The target is 5-formyltetrahydrofolate cyclo-ligase from Kiritimatiellota, and the sequence shown may be only one domain of it. The binder is a 74-residue miniprotein.

Target sequence: MTKDQIRAQIAARKKSFQTLEKPSGAALKNVQSLEIFQQTKTIGTYMPLPDEVDVTPLFQDPDHQFFIPAFDETIATYRMAQYMPELKKGKFGIPEPEHPVWAGPDEIDLILVPGIAFDCSGNRLGRGGGFYDRLLPQYRAIRVAVCFSFQILKKIPAEPHDCRMDFLVTDSEILKFAMNG

Starting binder sequence: GLKLEEMLELIVFFDSKEEAEEKLKILKNLKNIIKLRIGYIDDQNIYYLSIIIHSDSYDEVMYHIDFLRKYRNV

The predicted pose of the binder on its target:
């Protein structure tokens, strides 16, 4: 299947759901059950689109410090910034910190990563803009994909520049990808 | 080795002990499972199976676990 065919297939699967609230809650509980999440302090996360797992309840967690993507106008690129309740409307309507405090490359222990589809080898398909392929290499964080179970496919076309995930968490399962075959 | 033959640990959650034990019995009979364990997370009151497999066995294993929830029909 091509990347566009996969995006169409996932869009069709999504239409069979009335709401995503219950599976979002389940996926978030499974993120919180990960030992690696519990043992770390600094978490890169995301401001969810309506069709992504809603991770925003995590911002009430006093045991972790959170970071979200924000656009750095001085270098014309997206970076991870400390989450603060004072948010502004960023590019594409996604909230960003009004006064970003940027994370260093070693400051974030793990990053929660959304996507359109994932496979059982840790490959990710995004919306086509290459956003996470440019964002993730800036950080030495563990990469934890977060999605719904219907977003797991058998195979995703992989390119040399595509970032691989270390974990995948859904509403019903966790995949921990081993480094040896 | 091919990336499709990479090992993975699959953790699957269940709301009831009975369902987890039922799936454990079914999975014990599969020849492509490397390691299989049942567990419980007390502060979340949830049961799980830890299943170590080659990545190319994912669809077969999930078929036995997840037949009714594969596409989450309304």
């Amino acid at each position: 299947m091509t990347k566009d065919q996969i995006r169409a297939q996932i869009a069709a699967r999504k239409k069979s759901f009335q709401t995503l609230e219950k599976p979002s809650g389940a996926a978030l509980k499974n993120v919180q059950s990960l030992e690696i999440f519990q043992q770390t302090k600094t978490i890169g996360t995301y401001m969810p689109l309506p069709d992504e797992v809603d991770v925003t309840p995590l911002f009430q967690d006093p045991d972790h410090q959170f970071f979200i993507p924000a656009f750095d106008e001085t270098i014309a690129t997206y970076r991870m910034a400390q989450y603060m309740p004072e948010l502004k409307k960023g590019k594409f309507g996604i909230p960003e910190p009004e006064h970003p405090v940027w994370a260093g490359p070693d400051e974030i222990d793990l990053i929660l990563v959304p996507g359109i589809a994932f496979d059982c080898s840790g490959n990710r398909l995004g919306r086509g803009g290459g956003f996470y392929d440019r964002l993730l290499p800036q950080y030495r964080a563990i990469r934890v994909a977060v999605c719904f179970s219907f977003q797991i496919l058998k195979k995703i076309p992989a390119e040399p520049h595509d970032c691989r995930m270390d974990f995948l968490v859904t509403d019903s399962e966790i995949l921990k990808f081993a480094m040896n075959g | 080795g091919l990336k499709l033959e990479e090992m993975l640990e699959l953790i699957v959650f269940f709301d009831s002990k009975e369902e987890a034990e039922e799936k454990l019995k079914i999975l014990k009979n599969l020849k492509n499972i490397i390691k299989l364990r049942i567990g419980y997370i007390d502060d979340q009151n949830i049961y799980y199976l830890s299943i170590i497999i080659h990545s190319d066995s994912y669809d077969e294993v999930m078929y036995h676990i997840d037949f009714l929830r594969k596409y989450r029909n309304v």

Every structure here is computed, and each effect on binding comes from a computed interface score, not from an experiment.

## First mutant: L10M, I11H, V74H

Leu10 and Ile11 sit side by side on the binder's first strand. Leu10 packs against the target's Glu173 and Leu175, while Ile11 pairs backbone to backbone with the target's Ile174. Val74, at the end of the chain, only grazes the target's Ser16 and Phe17.

Predicted binding verdict for L10M, I11H and V74H in the binder: worsened. The starting design remains the current lead.

Met10 keeps Leu175 but loses Glu173, His11 keeps its backbone pairing, and His74 finds no lasting contact. One plausible reason is that Met10, a more flexible side chain, fills Leu10's place less well, though the three changes cannot be separated.

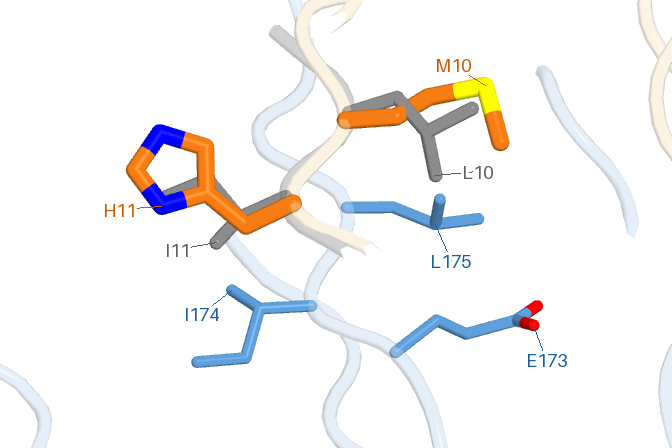
Close-up of L10M and I11H, with the old side chains gray, the new ones orange, and the target's Glu173, Ile174 and Leu175 blue. Throughout, dashed lines are the polar contacts of just the one model drawn; the description keeps to bonds found in a majority of the models.

## Next mutant: I41N, S55K, L68N

Ile41, on the second strand, brushes the target's Ser33. Ser55, on the second helix, packs against the target's Cys120. Leu68, in a loop, has no steady contact with the target.

When I41N, S55K and L68N are applied together, contact with the target should strengthen. This mutant becomes the current lead.

Lys55 now hydrogen-bonds the target's Ser121. Asn41 still only brushes Ser33, and Asn68 touches nothing. Elsewhere, the binder's Arg69 gains a hydrogen bond to the backbone of the target's Ser172. The longer, polar Lys55 probably helps by reaching a polar partner, but the gain belongs to the set.

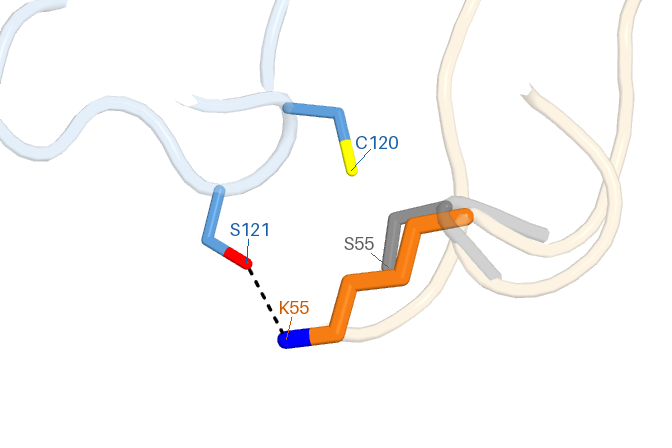
Close-up of S55K beside the target's Cys120 and Ser121.

## Next mutant: L8I, D59E, V74L

Leu8, on the first strand, now packs against the target's Leu175 and Phe177. Asp59, on the second helix, lies against the target's Lys154, and Val74 now rests on the target's Pro23.

In silico, the combination of L8I, D59E and V74L should not noticeably alter affinity for the target. The current lead stays.

Ile8 keeps Phe177 but drops Leu175, Glu59 stays on Lys154, and Leu74 shifts to a faint touch on Lys22. These are conservative swaps, nonpolar for nonpolar and acid for acid, which likely explains the small effect.

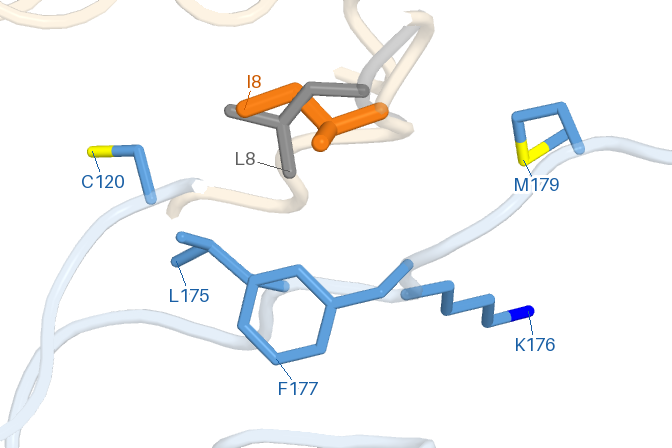
Close-up of L8I among the target's Cys120, Leu175, Lys176, Phe177 and Met179.

## Next mutant: L10Q, Q44M, V74I

Leu10 packs against the target's Glu173 and Leu175. Gln44, in a loop, lightly touches the target's Lys29 and Ser33. Val74 rests on Pro23.

Looked at L10Q, Q44M and V74I together. Predicted call: reduces binding, by a large margin. The current lead stays.

The model no longer places this binder reliably, so its new contacts cannot be read. Gln10 puts a polar side chain where a nonpolar one met Leu175, a likely contributor, though Met44 and Ile74 changed at the same time.

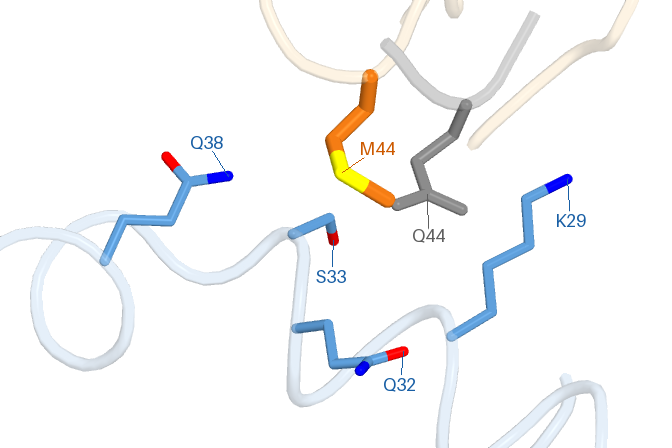
Close-up of Q44M near the target's Lys29, Gln32, Ser33 and Gln38.

## Next mutant: F13W, D43S, R69F

Phe13, on the first strand, packs against the target's Asn30, Ser172, Glu173 and Ile174, and its backbone bonds with that of Ser172. Arg69, in a loop, hydrogen-bonds the backbone of Ser172. Asp43, in another loop, has no steady contact.

Against the current lead, F13W, D43S and R69F are predicted to leave a much poorer binder. The lead does not change.

Again the pose is too uncertain to interpret. Phe69 cannot supply the charge or hydrogen bonding of Arg69, and Trp13 is bulkier than Phe13; either could matter, and this mutant cannot say which.

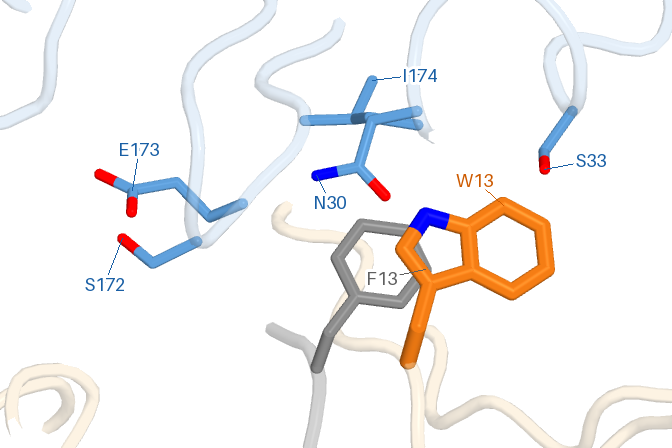
Close-up of F13W with the target's Asn30, Ser33, Ser172, Glu173 and Ile174.

## Next mutant: L4E, Q44N, R69S

Leu4, in the loop before the first strand, grazes the target's Ala178. Gln44 lightly touches Lys29 and Ser33, and Arg69 hydrogen-bonds the backbone of Ser172.

Predicted binding verdict for L4E, Q44N and R69S in the binder: worsened. The current lead stays.

Glu4 now grazes Asn180, Asn44 keeps the same light touches as Gln44, and Ser69 reaches nothing. The short, uncharged Ser69 is a likely weak point, since it gives up Arg69's contact, but Glu4 may contribute too.

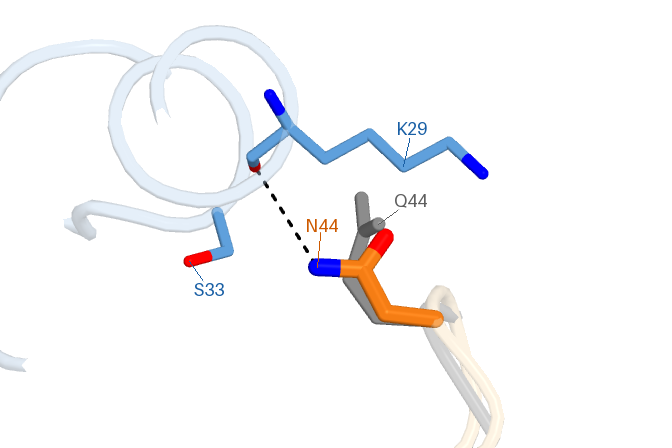
Close-up of Q44N beside the target's Lys29 and Ser33.

## Next mutant: R72Y

This is a single change. Arg72 lies in the loop near the end of the chain and has no steady contact with the target.

When R72Y is applied, contact with the target should weaken, according to the prediction. The current lead keeps Arg72.

Tyr72 makes no steady contact either. The visible difference is next door: Arg69 trades its hydrogen bond to the backbone of Ser172 for a salt bridge with Glu173. These contacts do not clearly explain the result.

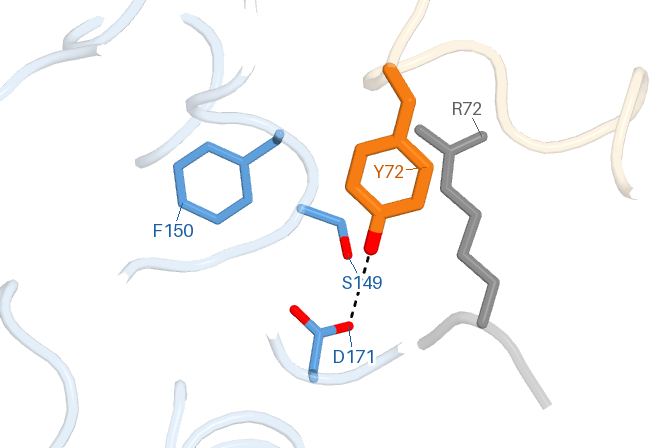
Close-up of R72Y, the old binder laid onto the new pose, with the target's Ser149, Phe150 and Asp171.

## Next mutant: E5Q, R69K, V74L

Glu5, in the loop before the first strand, grazes the target's Ala178 and Asn180. Arg69 hydrogen-bonds the backbone of Ser172, and Val74 packs on Pro23.

In silico, E5Q, R69K and V74L together should lower affinity for the target. The current lead stays.

All three new side chains lack steady contacts. Lys69 keeps the positive charge of Arg69 but not its hydrogen bond, so charge alone is probably not enough there. The other two losses may add to the effect.

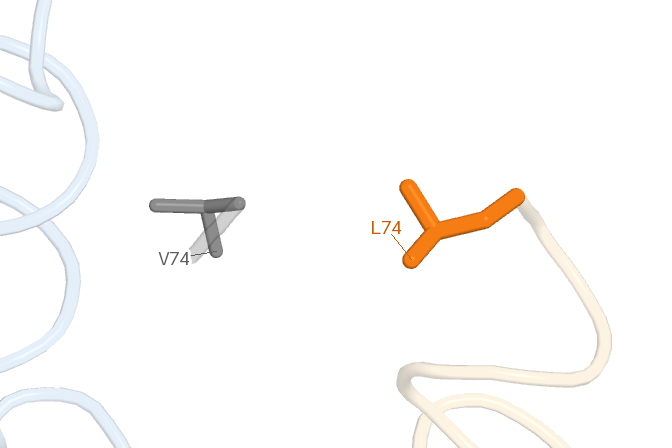
Close-up of V74L, the old binder laid onto the new pose, with no target residue close enough to be drawn.

## Next mutant: E9R, F13I, Y58L

Glu9, on the first strand, pairs by its backbone with the target's Lys176 and also forms a salt bridge with it. Phe13 packs around Asn30 and Ile174. Tyr58, on the second helix, packs on Cys120, Ile152 and Leu175 and hydrogen-bonds Glu173.

Looked at E9R, F13I and Y58L together. Predicted call: strongly reduces binding. The current lead stays.

No trustworthy pose remains from which to read contacts. The clearest suspect is Arg9, which sets a positive charge against the positive Lys176, but Ile13 and Leu58 also give up aromatic rings, so the blame is shared.

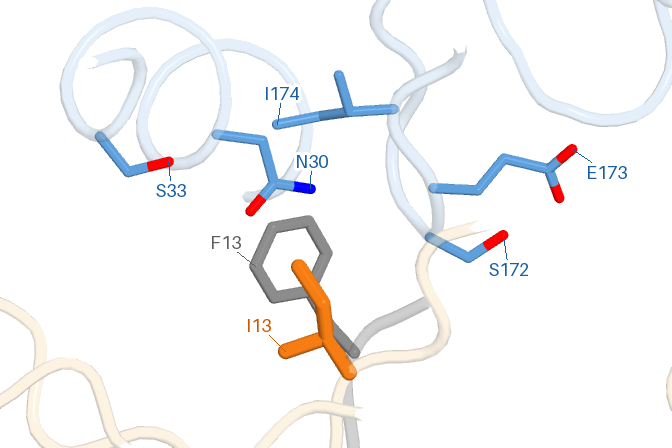
Close-up of F13I, laid onto the earlier design's pose, with the target's Asn30, Ser33, Ser172, Glu173 and Ile174.

## Next mutant: D43V, Q44N, D59I

Asp43 has no steady contact, and its loop neighbor Gln44 only brushes Lys29 and Ser33. Asp59, on the second helix, packs on Lys154.

Against the current lead, D43V, Q44N and D59I are predicted to leave a better binder. This mutant becomes the current lead.

Val43 now packs on Ser33, while Asn44 packs on Lys29 and hydrogen-bonds Asn30. Ile59 stays on Lys154. The likely benefit is a loop that engages the target more fully, with a nonpolar residue beside a polar one, though no single change can claim it.

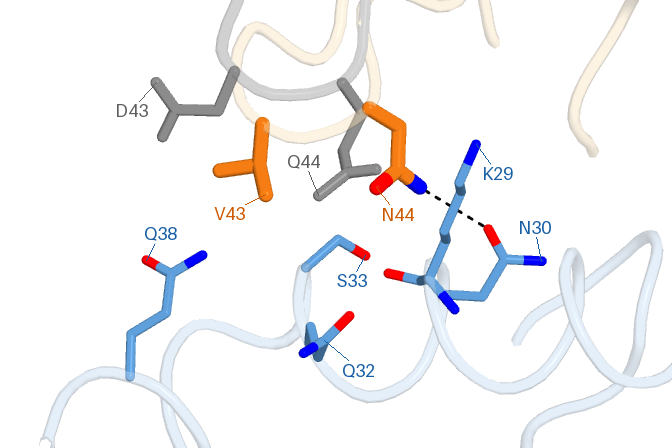
Close-up of D43V and Q44N among the target's Lys29, Asn30, Gln32, Ser33 and Gln38.

## Next mutant: I34L, F67P, R72Y

Ile34, on the second strand, and Phe67 and Arg72, both in loops, have no steady contact with the target.

Predicted binding verdict for I34L, F67P and R72Y in the binder: improved. This mutant becomes the current lead.

Leu34 and Pro67 still touch nothing, and Tyr72 only grazes Lys154. Arg69 gains a salt bridge with Glu173, while Leu8 loses its packing on Leu175 and Phe177. The contacts do not settle the reason; Pro67 may stiffen its loop, since proline restricts the backbone.

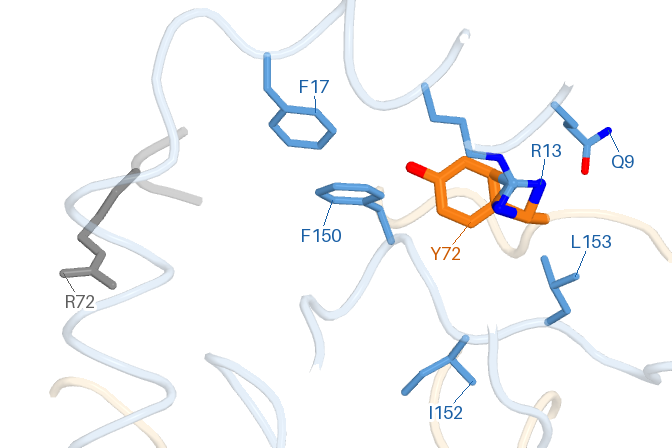
Close-up of R72Y, the old binder laid onto the new pose, with the target's Gln9, Arg13, Phe17, Phe150, Ile152 and Leu153.

## Next mutant: N41M, I52M, Y72I

Asn41, on the second strand, brushes Ser33. Ile52, on the third strand, brushes the target's Met179. Tyr72 grazes Lys154.

When N41M, I52M and Y72I are applied, contact with the target should persist at about the same strength. The current lead stays.

Met41 now packs on Ser33, and Ile72 packs on Met1, Gln9, Ile10, Arg13 and Leu153, while Met52 loses its touch. The extra nonpolar contact brings no clear predicted gain, a reminder that more contact need not mean better binding.

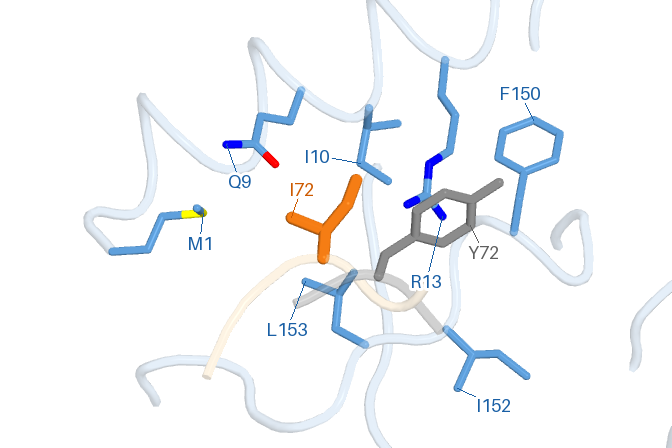
Close-up of Y72I with the target's Met1, Gln9, Ile10, Arg13, Phe150, Ile152 and Leu153.

## Next mutant: L8Q, E9K, V74M

Leu8 lightly touches Cys120, Leu175, Lys176 and Met179. Glu9 holds Lys176 through backbone pairing and a salt bridge. Val74 now brushes Met1 and Leu153.

In silico, L8Q, E9K and V74M together should lower affinity for the target by a large amount. The current lead stays.

The predicted pose is too unreliable to read. Lys9 faces Lys176 with like charge, a probable cause of trouble, while Gln8 adds polarity at a mostly nonpolar spot.

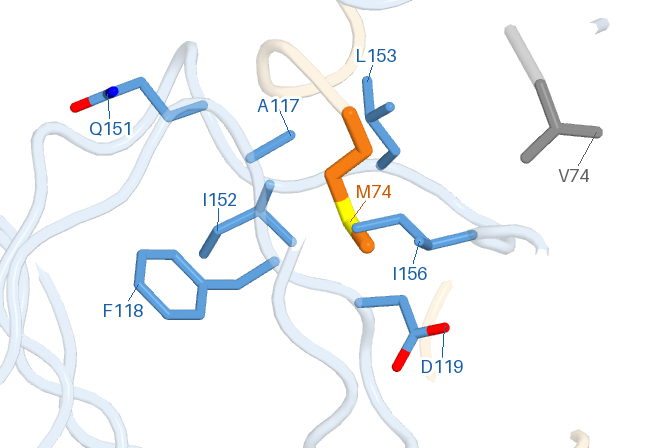
Close-up of V74M, laid onto the earlier design's pose, with the target's Ala117, Phe118, Asp119, Gln151, Ile152, Leu153 and Ile156.

## Next mutant: E18K

Glu18 sits on the first helix, without steady contact with the target.

Looked at E18K. Predicted call: does next to nothing to binding. The current lead keeps Glu18.

Lys18 makes no steady contact either. Leu8 regains packing on Leu175 and Arg69 gains a hydrogen bond to Ser172, but neither moves the prediction noticeably. Reversing a charge likely matters little where nothing on the target meets it.

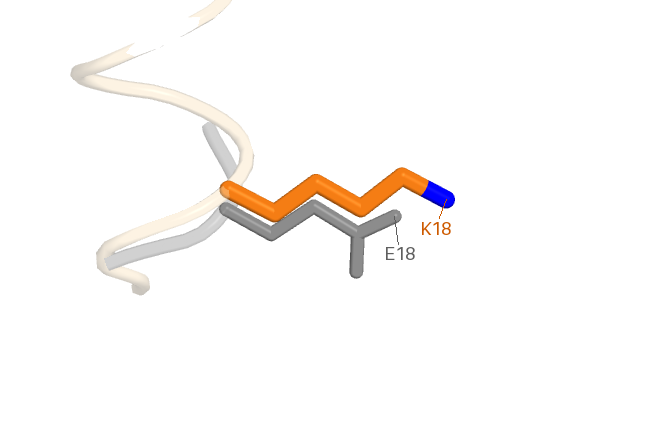
Close-up of E18K, with no target residue close enough to be drawn.

## Next mutant: I46L

Ile46, on the third strand, has no steady contact with the target.

Against the current lead, I46L is predicted to leave a better binder. It becomes the current lead, and as a single change it owns the whole effect.

Leu46 just grazes Asn30. Nearby, Val43 now also packs on Gln32, and Asn44 packs on Lys29. Leucine has the same size and polarity as isoleucine but a different shape, so the likely benefit is indirect, through a better-settled neighboring loop.

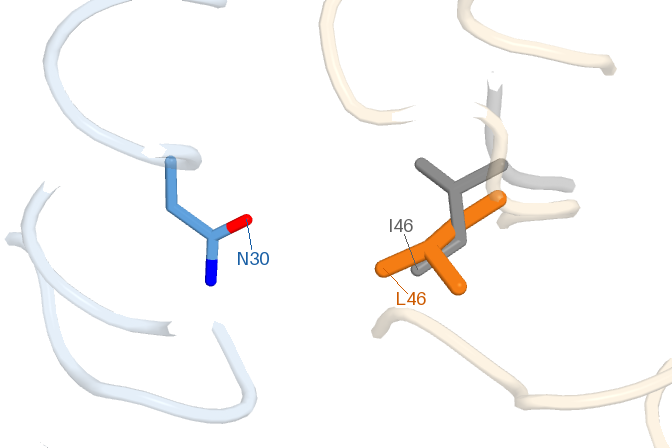
Close-up of I46L near the target's Asn30.

## Next mutant: M7L, I53L, V74Q

Met7, at the start of the first strand, brushes Lys176, Phe177 and Ala178. Ile53, on the third strand, has no steady contact. Val74 now packs on Met1 and Leu153.

Predicted binding verdict for M7L, I53L and V74Q in the binder: steady. The current lead stays.

Leu7 packs on Met179, Leu53 touches nothing, and Gln74 shifts to light touches on Gln9 and Arg13. The chain end probably tolerates a polar residue because it has polar neighbors within reach.

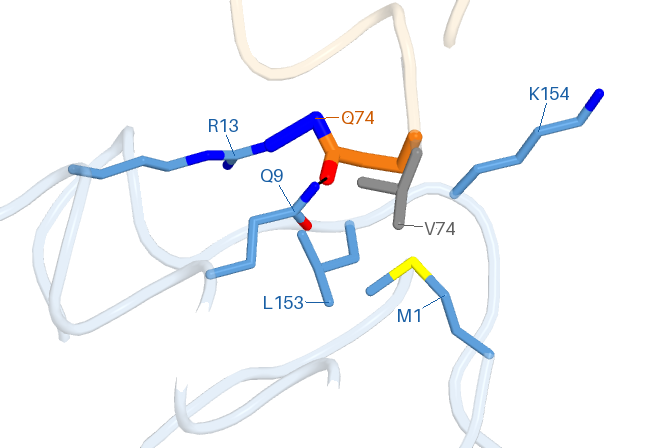
Close-up of V74Q with the target's Met1, Gln9, Arg13, Leu153 and Lys154.

## Next mutant: M7L

Here the Met7 change stands alone. Met7 brushes Lys176, Phe177 and Ala178.

When M7L is applied, contact with the target should persist essentially unchanged. The current lead keeps Met7.

Leu7 brushes Lys176, Phe177 and Met179, much as before. Swapping one nonpolar side chain for another at a lightly touching position likely leaves little to gain or lose.

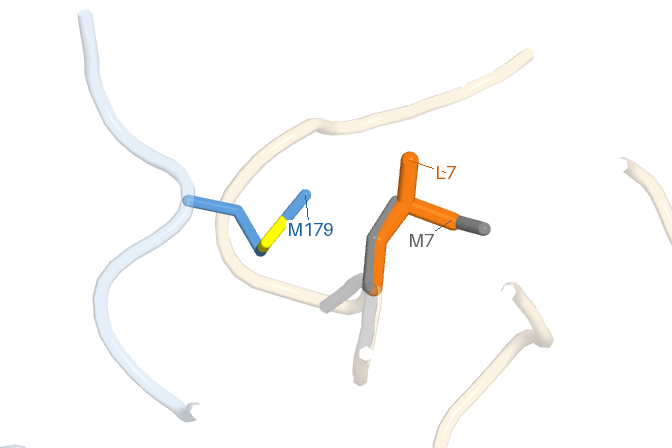
Close-up of M7L beside the target's Met179.

## The final design

The overall best is the mutant that added I46L. It carries I34L, I41N, D43V, Q44N, I46L, S55K, D59I, F67P, L68N and R72Y, and is predicted to bind far better than the starting design.

Final binder sequence: GLKLEEMLELIVFFDSKEEAEEKLKILKNLKNILKLRIGYNDVNNLYYLSIIIHKDSYIEVMYHIDPNRKYYNV

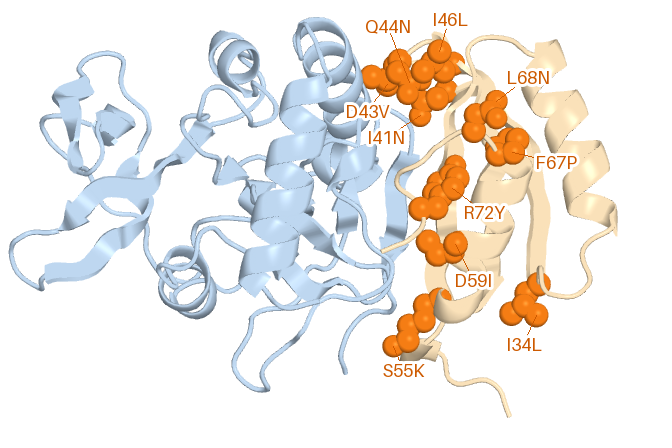
The whole final complex, with the target pale blue, the binder pale orange, and the side chains that differ from the start shown as orange spheres.

## What this target wants from a binder

The predictions favor a binder whose first strand pairs with the target's strand from Glu173 to Phe177. Positions 8 and 10 suit nonpolar side chains: isoleucine is tolerated at 8, while both sets that put glutamine at 8 or 10 fare far worse. Position 9 wants an acid facing Lys176; both sets that place a positive charge there fall sharply. Keep Phe13 and Tyr58, whose replacements appear only in strongly weakened sets.

Arg69 looks valuable beside Ser172 and Glu173, since serine, lysine and phenylalanine all appear in poorer sets. Around Lys29 to Ser33, the favored pair is a small nonpolar residue at 43 and asparagine at 44, although asparagine at 44 also appears in one weaker set. Lysine at 55 suits Ser121, and isoleucine at 59 is compatible with Lys154.

Other positions give more room. Leucine at 7 is neutral, and position 74 accepts leucine or glutamine in some neutral sets. Position 72 depends on context: tyrosine hurts alone in an earlier lead, yet sits in a later improved set. Finally, I46L shows that a residue with hardly any contact can still matter, so the predictions favor testing the supporting residues as well as the obvious ones.